Designing a nanobody against a Thorarchaeota lipoate-protein ligase

How does one small protein cover nonpolar side chains, satisfy exposed backbone groups and accommodate charges of both signs, all at once? That is the problem at our site on lipoate-protein ligase from a Thorarchaeota archaeon, where a strand runs beside a helical surface. Every structure here is computed, and every effect on binding is a model's judgment of the interface rather than a measurement.

Our target: MRSSRQPEALQRISTLQTNGTSQGDTMKKADYKVSGGKMIRVKLDVRKRRIETIRILGDFFLHPEETINEIERALLKAPIDRDSLVVRIEAAIRKNNAVLIGAQPDDIAIAILMADGSV

Our starting nanobody: EVQLVESGGGLVQPGGSLRLSCTASGMTGKIFLMGWYRQAPGNQRELAATIYNNGNTYYADSVKGRFTISRDKNTVYLQMNSLKPEDTAVYYCHLIEYLSKTTLEGYWGQGTQVTVSS

The two are predicted to dock like this:
Amino acid sequence: MRSSRQPEALQRISTLQTNGTSQGDTMKKADYKVSGGKMIRVKLDVRKRRIETIRILGDFFLHPEETINEIERALLKAPIDRDSLVVRIEAAIRKNNAVLIGAQPDDIAIAILMADGSV
Amino acid sequence: EVQLVESGGGLVQPGGSLRLSCTASGMTGKIFLMGWYRQAPGNQRELAATIYNNGNTYYADSVKGRFTISRDKNTVYLQMNSLKPEDTAVYYCHLIEYLSKTTLEGYWGQGTQVTVSS
């Protein structure tokens, strides 16, 4: 069955404001406008220096759209380091024969690094 | 508007050295990171090295131990030693600035050619 709608999260990234403060397990957030490209928004929770939960949003093109779920799944328990993040994202894209336009896997990794704040 | 001015590319023999530099201007916020990507013919642009605002550095495995990234204010340098033909590429300066505490924007330089050939 076809999807008749784009994800709504693509519409409102520019209005995001976060304090970045922790309240126990408060979600970490970042927005990254890629040069010549699109906006990436990440929300994550980190435990023991590994991704516990993550959501990736943005107005980049990703097809099949379901690939975003596979990318998020591949990032679970990933250590917060650039190599590990990029490898996992690239593998998920390749495994699903996905097309990503407007952002690269490294751009998503950068957004995660910023949200985490360790760099 | 943000501008990135690169210099230092050129032709060098295998085993030689080059130093790239890139000066950023026109930012409205603090620098999150500066870095260098490279693109060889027929390949995608790939990361070579990054330096973050806090001074931490990151290197791709292919350049570890041979390349050193450093920064002085708004200028980033890439010291490239023990150059190999495989390092032949256009090297692009990369800048990411904060637009806010949680929002980043990235920029590319025009690129400078590095050719390693005997």

Residues are numbered sequentially along each chain, not by an antibody scheme. At the outset, the binder's CDR3 pairs with the target strand at D31 and K33, while CDR2 and the framework gather around target R82. Each variant is made from, and compared with, the best design so far, which we call the reference.

1. We begin with Y98->F + K101->P in CDR3, where Y98 rests on target M114 and K101 only grazes it. Predicted binding is essentially unchanged, so we keep the starting design. Both new residues meet M114 as before, suggesting that neither the tyrosine hydroxyl nor the lysine charge is essential.

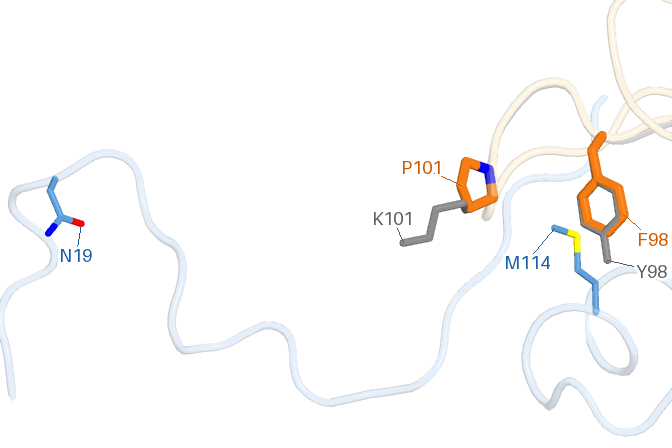
Y98->F + K101->P near target N19 and M114, with old side chains gray, new ones orange and target residues blue. Here and below, any dashes link polar atoms that lie close in one sampled model; the text counts only contacts that most of the models share.

2. Next comes F32->Y + Y107->H. In CDR1, F32 lies against target M114 and V119; in CDR3, Y107 brushes target S35. This variant is a better predicted binder and becomes the reference. The binder's new Y32 keeps only the M114 contact, and H107 has no steady partner. Added polarity may suit partly exposed positions, but the contacts do not explain the gain or tell us which edit supplies it.

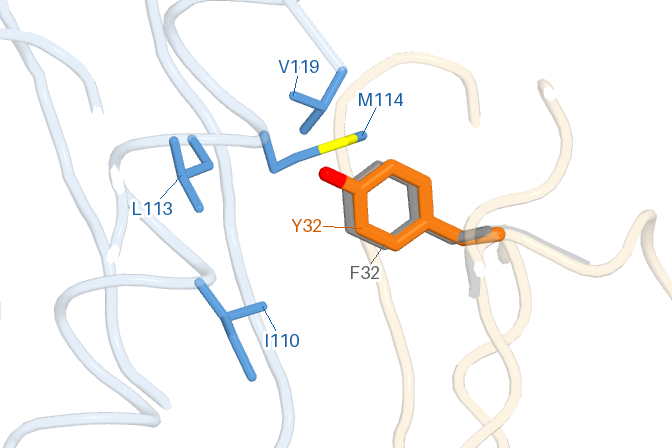
F32->Y beside target I110, L113, M114 and V119.

3. Consider Y52->E + G106->Q. In CDR2, Y52 hydrogen-bonds to target R82 and leans on target V119, while G106 in CDR3 makes a backbone hydrogen bond with target K33. The pair is predicted to impair binding severely, and the binder cannot be placed reliably. Glutamate might seem a natural partner for arginine, but losing the ring, crowding the strand with glutamine, or both could outweigh any attraction.

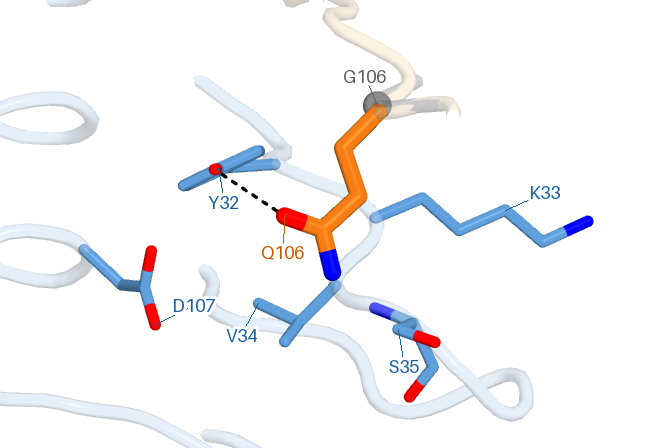
G106->Q near target Y32, K33, V34, S35 and D107.

4. With I96->L, we reshape a CDR3 side chain that sits against target Y32 on the strand and I110 on a helix. The result is a poorer predicted binder. Leucine keeps target Y32 but loses I110. These side chains are isomers, so the position of the branch probably matters for bridging the two surfaces.

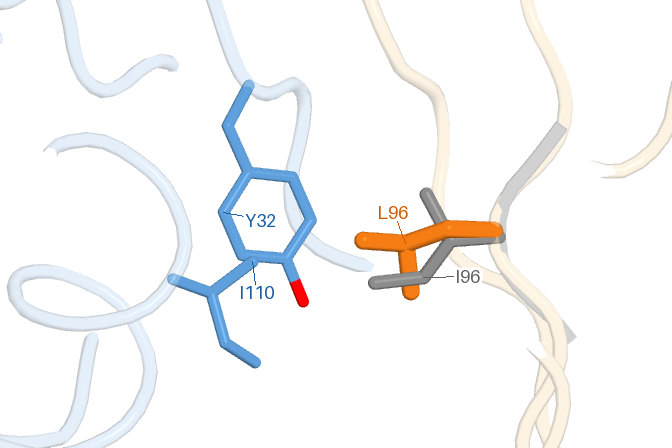
I96->L with target Y32 and I110.

5. Now take H94->N + G106->N in CDR3. H94 skims target Y32, and G106 bonds to the backbone of target K33. This is a much poorer predicted binder, with no dependable placement on the target. Glycine may allow a close approach or a backbone shape that other residues disfavor, although the loss of histidine could also contribute.

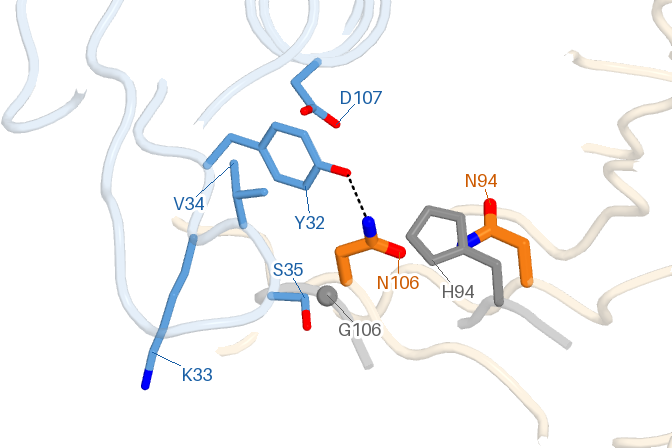
H94->N + G106->N around target Y32, K33, S35 and D107.

6. Y52->F + H94->F alters the tyrosine that meets target R82 and V119, and the histidine that lightly touches target Y32. Together they are predicted to impair binding greatly, leaving the arrangement of the complex uncertain. F52 lacks a hydroxyl to offer the arginine, and F94 is bulkier and less polar than histidine; either could be responsible.

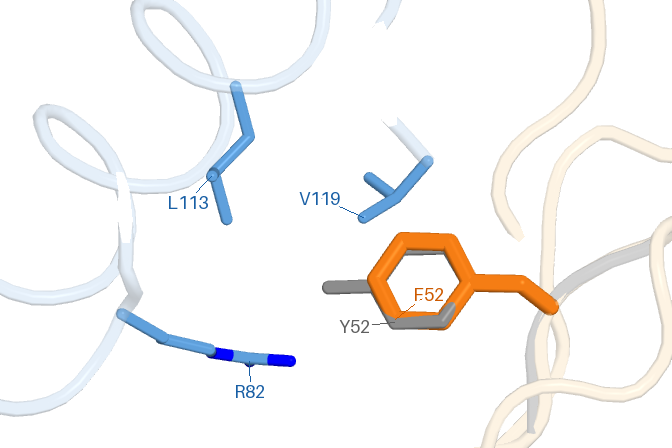
Y52->F laid onto the reference pose, with target R82, L113 and V119.

7. In Y52->N + L104->P, we again replace the partner of target R82 and V119, along with a central CDR3 residue. L104 makes backbone hydrogen bonds to target D31 and K33, and nestles against target Y32 and M114. The variant is a far poorer predicted binder, and no trustworthy pose emerges. Proline has no backbone NH to donate, which plausibly disrupts strand pairing, but the missing ring at 52 is another suspect.

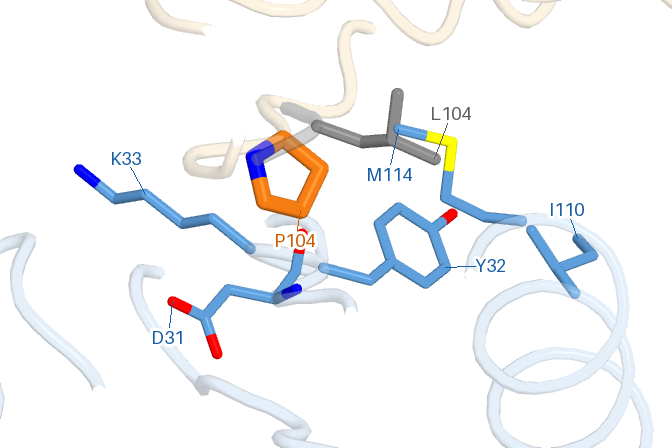
L104->P laid onto the reference pose, with target D31, Y32, K33, I110 and M114.

8. We turn to binder edits Y32->I + L104->R. Both old residues contact target M114, and L104 also pairs with the strand and touches target Y32. The combination is predicted to impair binding sharply. Without a reliable pose, we can only suspect that arginine is costly on this nonpolar patch, or that isoleucine cannot stand in for the CDR1 ring.

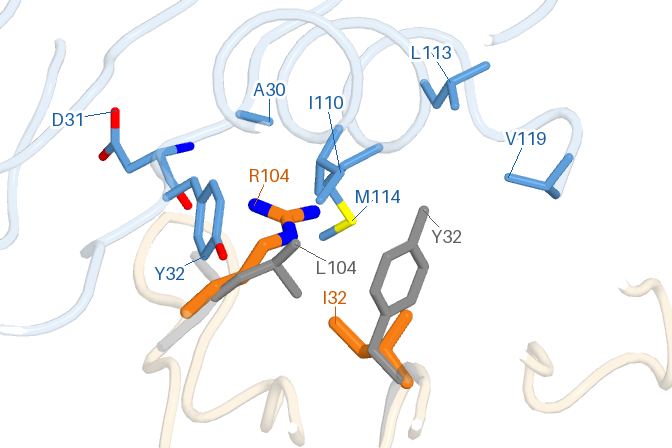
Binder Y32->I + L104->R laid onto the reference pose, near target D31, Y32, I110, M114 and V119.

9. The single edit T103->K changes a CDR3 threonine lying against target D31. We get a much poorer predicted binder, whose position on the target is unresolved. A neighboring aspartate therefore does not guarantee that lysine helps. Perhaps the long side chain is hard to fit, or nearby target R12 repels it.

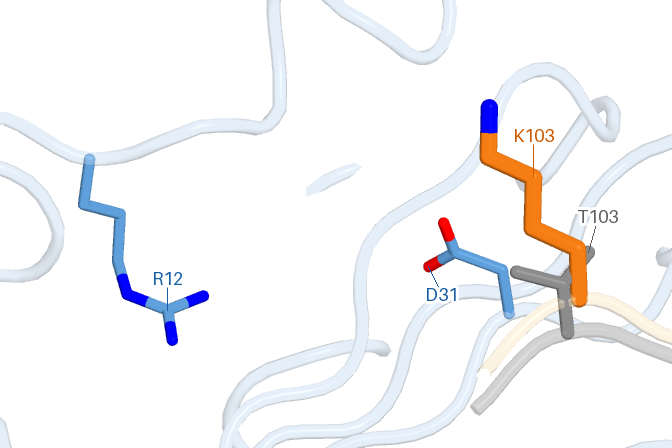
T103->K near target R12 and D31.

10. One position earlier, T102->P replaces a residue whose backbone bonds to that of target D31. The edit is predicted to impair binding. Proline keeps that bond, presumably through its carbonyl, and adds contact with target K29, but binder L104 loses its packing against target Y32. The rigid ring may shift the neighboring stretch of CDR3.

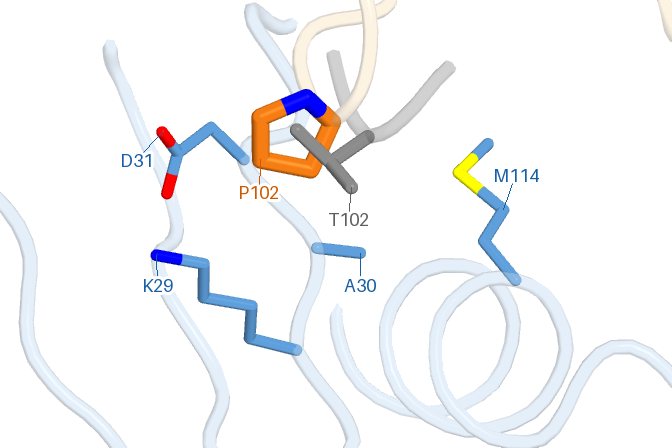
T102->P alongside target K29, A30, D31 and M114.

11. Now for N54->S + T103->A. In CDR2, N54 just reaches target V119, while T103 rests on target D31. The pair is predicted to improve binding, and we carry both edits into the reference. S54 still grazes V119, and A103 only brushes target D31 and M114. Smaller side chains may let the surfaces settle together, which would fit the lysine result at 103, though neither edit is tested alone.

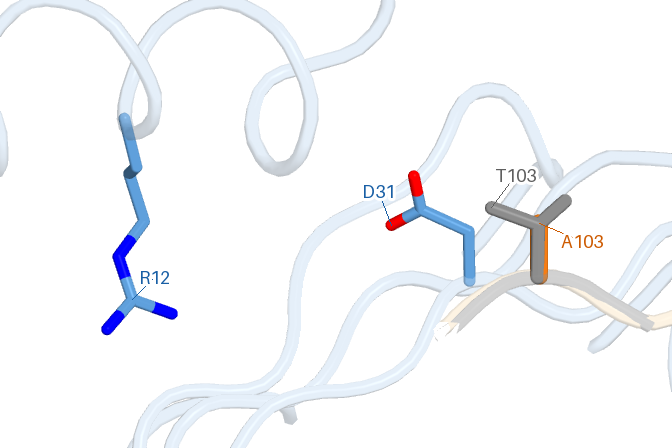
T103->A near target R12 and D31.

12. T102->N returns to the threonine that pairs with the backbone of target D31. It makes little difference to predicted binding, and the reference stays. Asparagine preserves the hydrogen bond, as we might expect for an interaction made by the main chain.

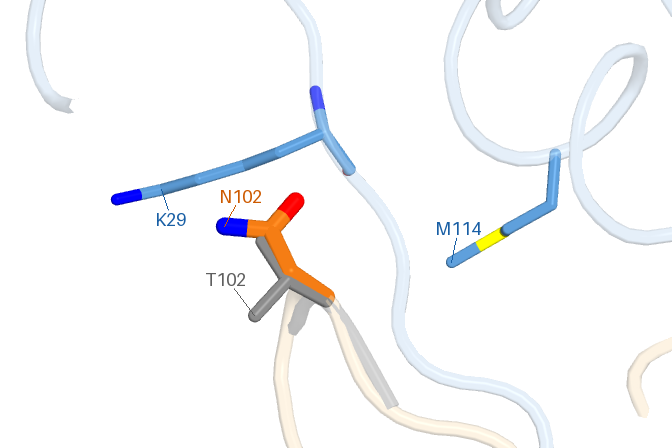
T102->N with target K29 and M114.

13. K101->W + L104->W puts tryptophans in CDR3. K101 skims target M114, whereas L104 bonds to target D31 and K33 and covers target Y32 and M114. This variant is a poorer predicted binder, and it docks differently. W101 lies along target residues I101 to Q104, with a backbone bond to G102; W104 meets target Q6, P7, K38, F60, F61, I101 and G102. The rings may be too large for the original arrangement, and the new contacts apparently do not compensate.

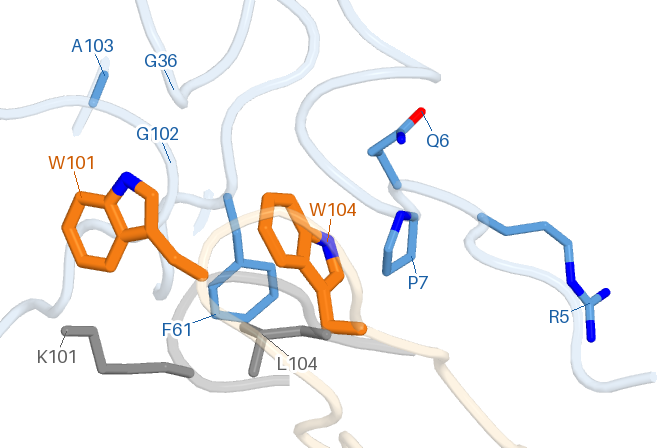
K101->W + L104->W with the old binder laid onto the new pose, near target Q6, P7, F61, G102 and A103.

14. With L104->V, we shorten the side chain over target Y32 and M114, at a position whose backbone bonds to target D31 and K33. Valine gives a better predicted binder, which becomes the reference. All those contacts persist. Valine's branch lies next to the backbone and favors extended strands, so it may steady the pairing while still covering the nonpolar patch.

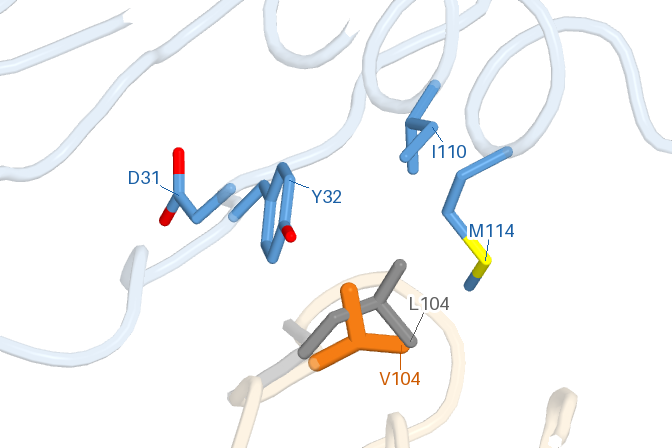
L104->V among target D31, Y32, I110 and M114.

15. S54->T + T102->S adds a methyl group at one position and removes one at another. S54 grazes target V119; in this reference, T102 leans on target K29 as well as bonding to D31. These edits are predicted to impair binding severely. T54 presses more closely on V119, while S102 keeps its backbone bond but loses K29. Crowding at 54 or lost packing at 102 may contribute, though neither clearly explains so large a drop, especially as asparagine is tolerated at 102.

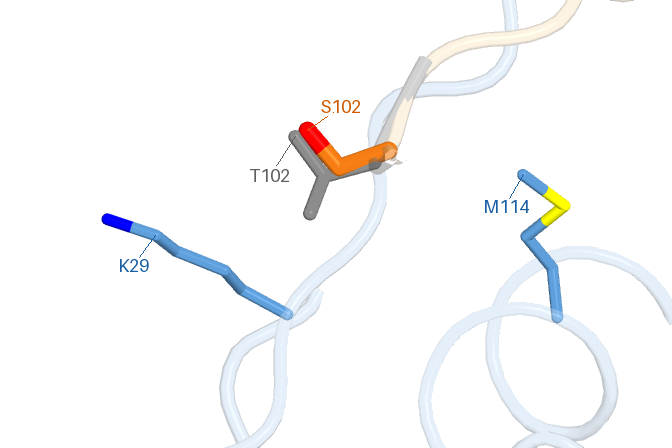
T102->S with target K29 and M114.

16. Take Y58->F + A103->P. In CDR2, Y58 lies against target R82 and D83 and hydrogen-bonds to D83; A103 lightly touches target D31 and M114. The outcome is a far poorer predicted binder that cannot be positioned with confidence. Phenylalanine lacks the hydrogen-bonding hydroxyl, and proline may distort the paired strand, but we cannot separate their effects.

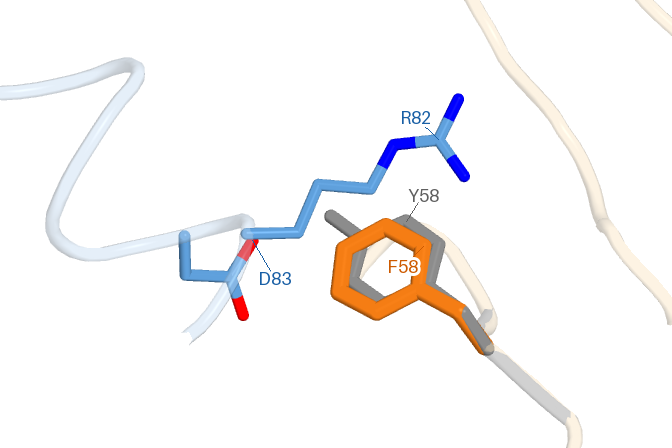
Y58->F laid onto the reference pose, with target R82 and D83.

17. K101->E reverses the charge of a residue that scarcely reaches target M114. This edit is predicted to impair binding greatly, and no reliable complex results. That faint contact does not explain it. Since proline is tolerated here in variant 1, the new negative charge is a likelier cause than the lost positive one, perhaps through repulsion from target D31.

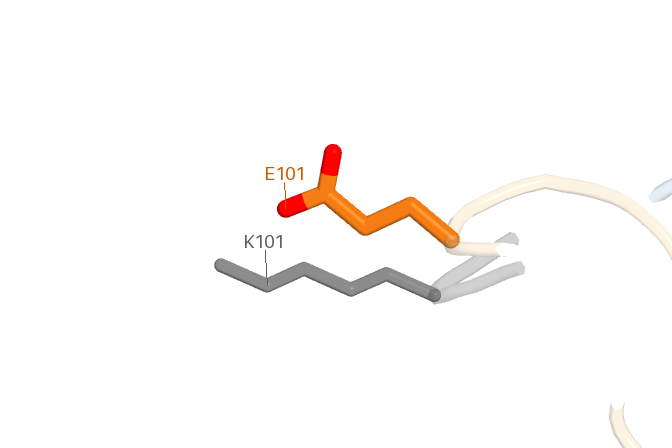
K101->E laid onto the reference pose, with no target residue close enough to draw.

18. I96->M places an unbranched side chain where isoleucine bridges target Y32 and I110. Methionine makes a much poorer predicted binder. It still touches both residues, so the contacts alone do not account for the loss. Taken with leucine, it suggests that isoleucine's compact, less flexible shape suits this spot.

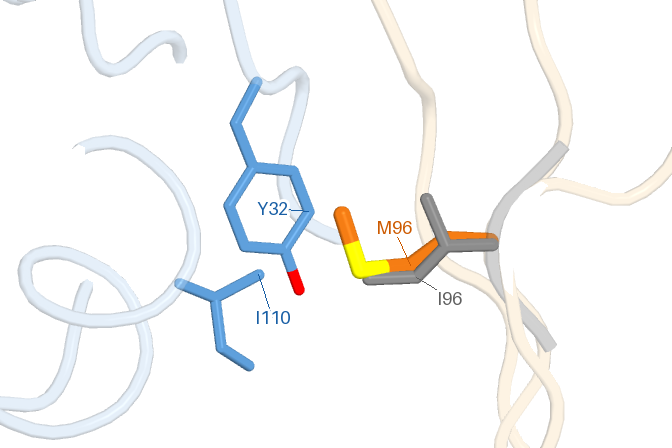
I96->M with target Y32 and I110.

Our best design is variant 14, which carries F32->Y + N54->S + T103->A + L104->V + Y107->H. It is a far better predicted binder than the start, with a confidently modelled interface.

Its sequence: EVQLVESGGGLVQPGGSLRLSCTASGMTGKIYLMGWYRQAPGNQRELAATIYNSGNTYYADSVKGRFTISRDKNTVYLQMNSLKPEDTAVYYCHLIEYLSKTAVEGHWGQGTQVTVSS

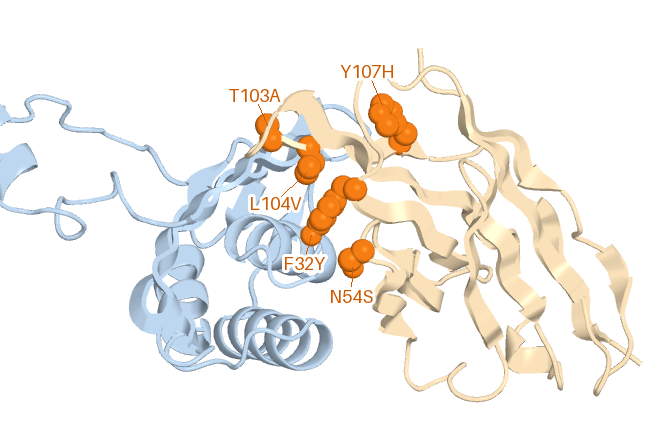
The whole final complex, with the target pale blue, the binder pale orange and side chains that differ from the start as orange spheres.

So what does this target want? The predictions favor a CDR3 that pairs with the backbone of target D31 and K33 through binder positions 102, 104 and 106. They prefer compact, branched side chains on the neighboring nonpolar patch: isoleucine at 96 against target Y32 and I110, and valine at 104 against target Y32 and M114. Aromatic rings at binder 32 and 98 also cover M114. Threonine or asparagine serves at 102, and the favored design has small residues at 54, 103 and 106, although that evidence comes mostly from paired edits.

On the polar side, the favored design keeps binder Y37, T50 and Y52 hydrogen-bonded to target R82, and binder Y58 to target D83. Every variant that alters 52 or 58 is a much poorer predicted binder, though each carries a second edit.

The predictions argue against glutamate at binder 101, proline at 102, lysine at 103, and leucine or methionine at 96. Less directly, they discourage replacing binder H94 or G106, putting proline at 103 or 104, and adding bulk or charge at 104. At this site, they appear to reward a well-fitted strand more than larger side chains or extra contacts.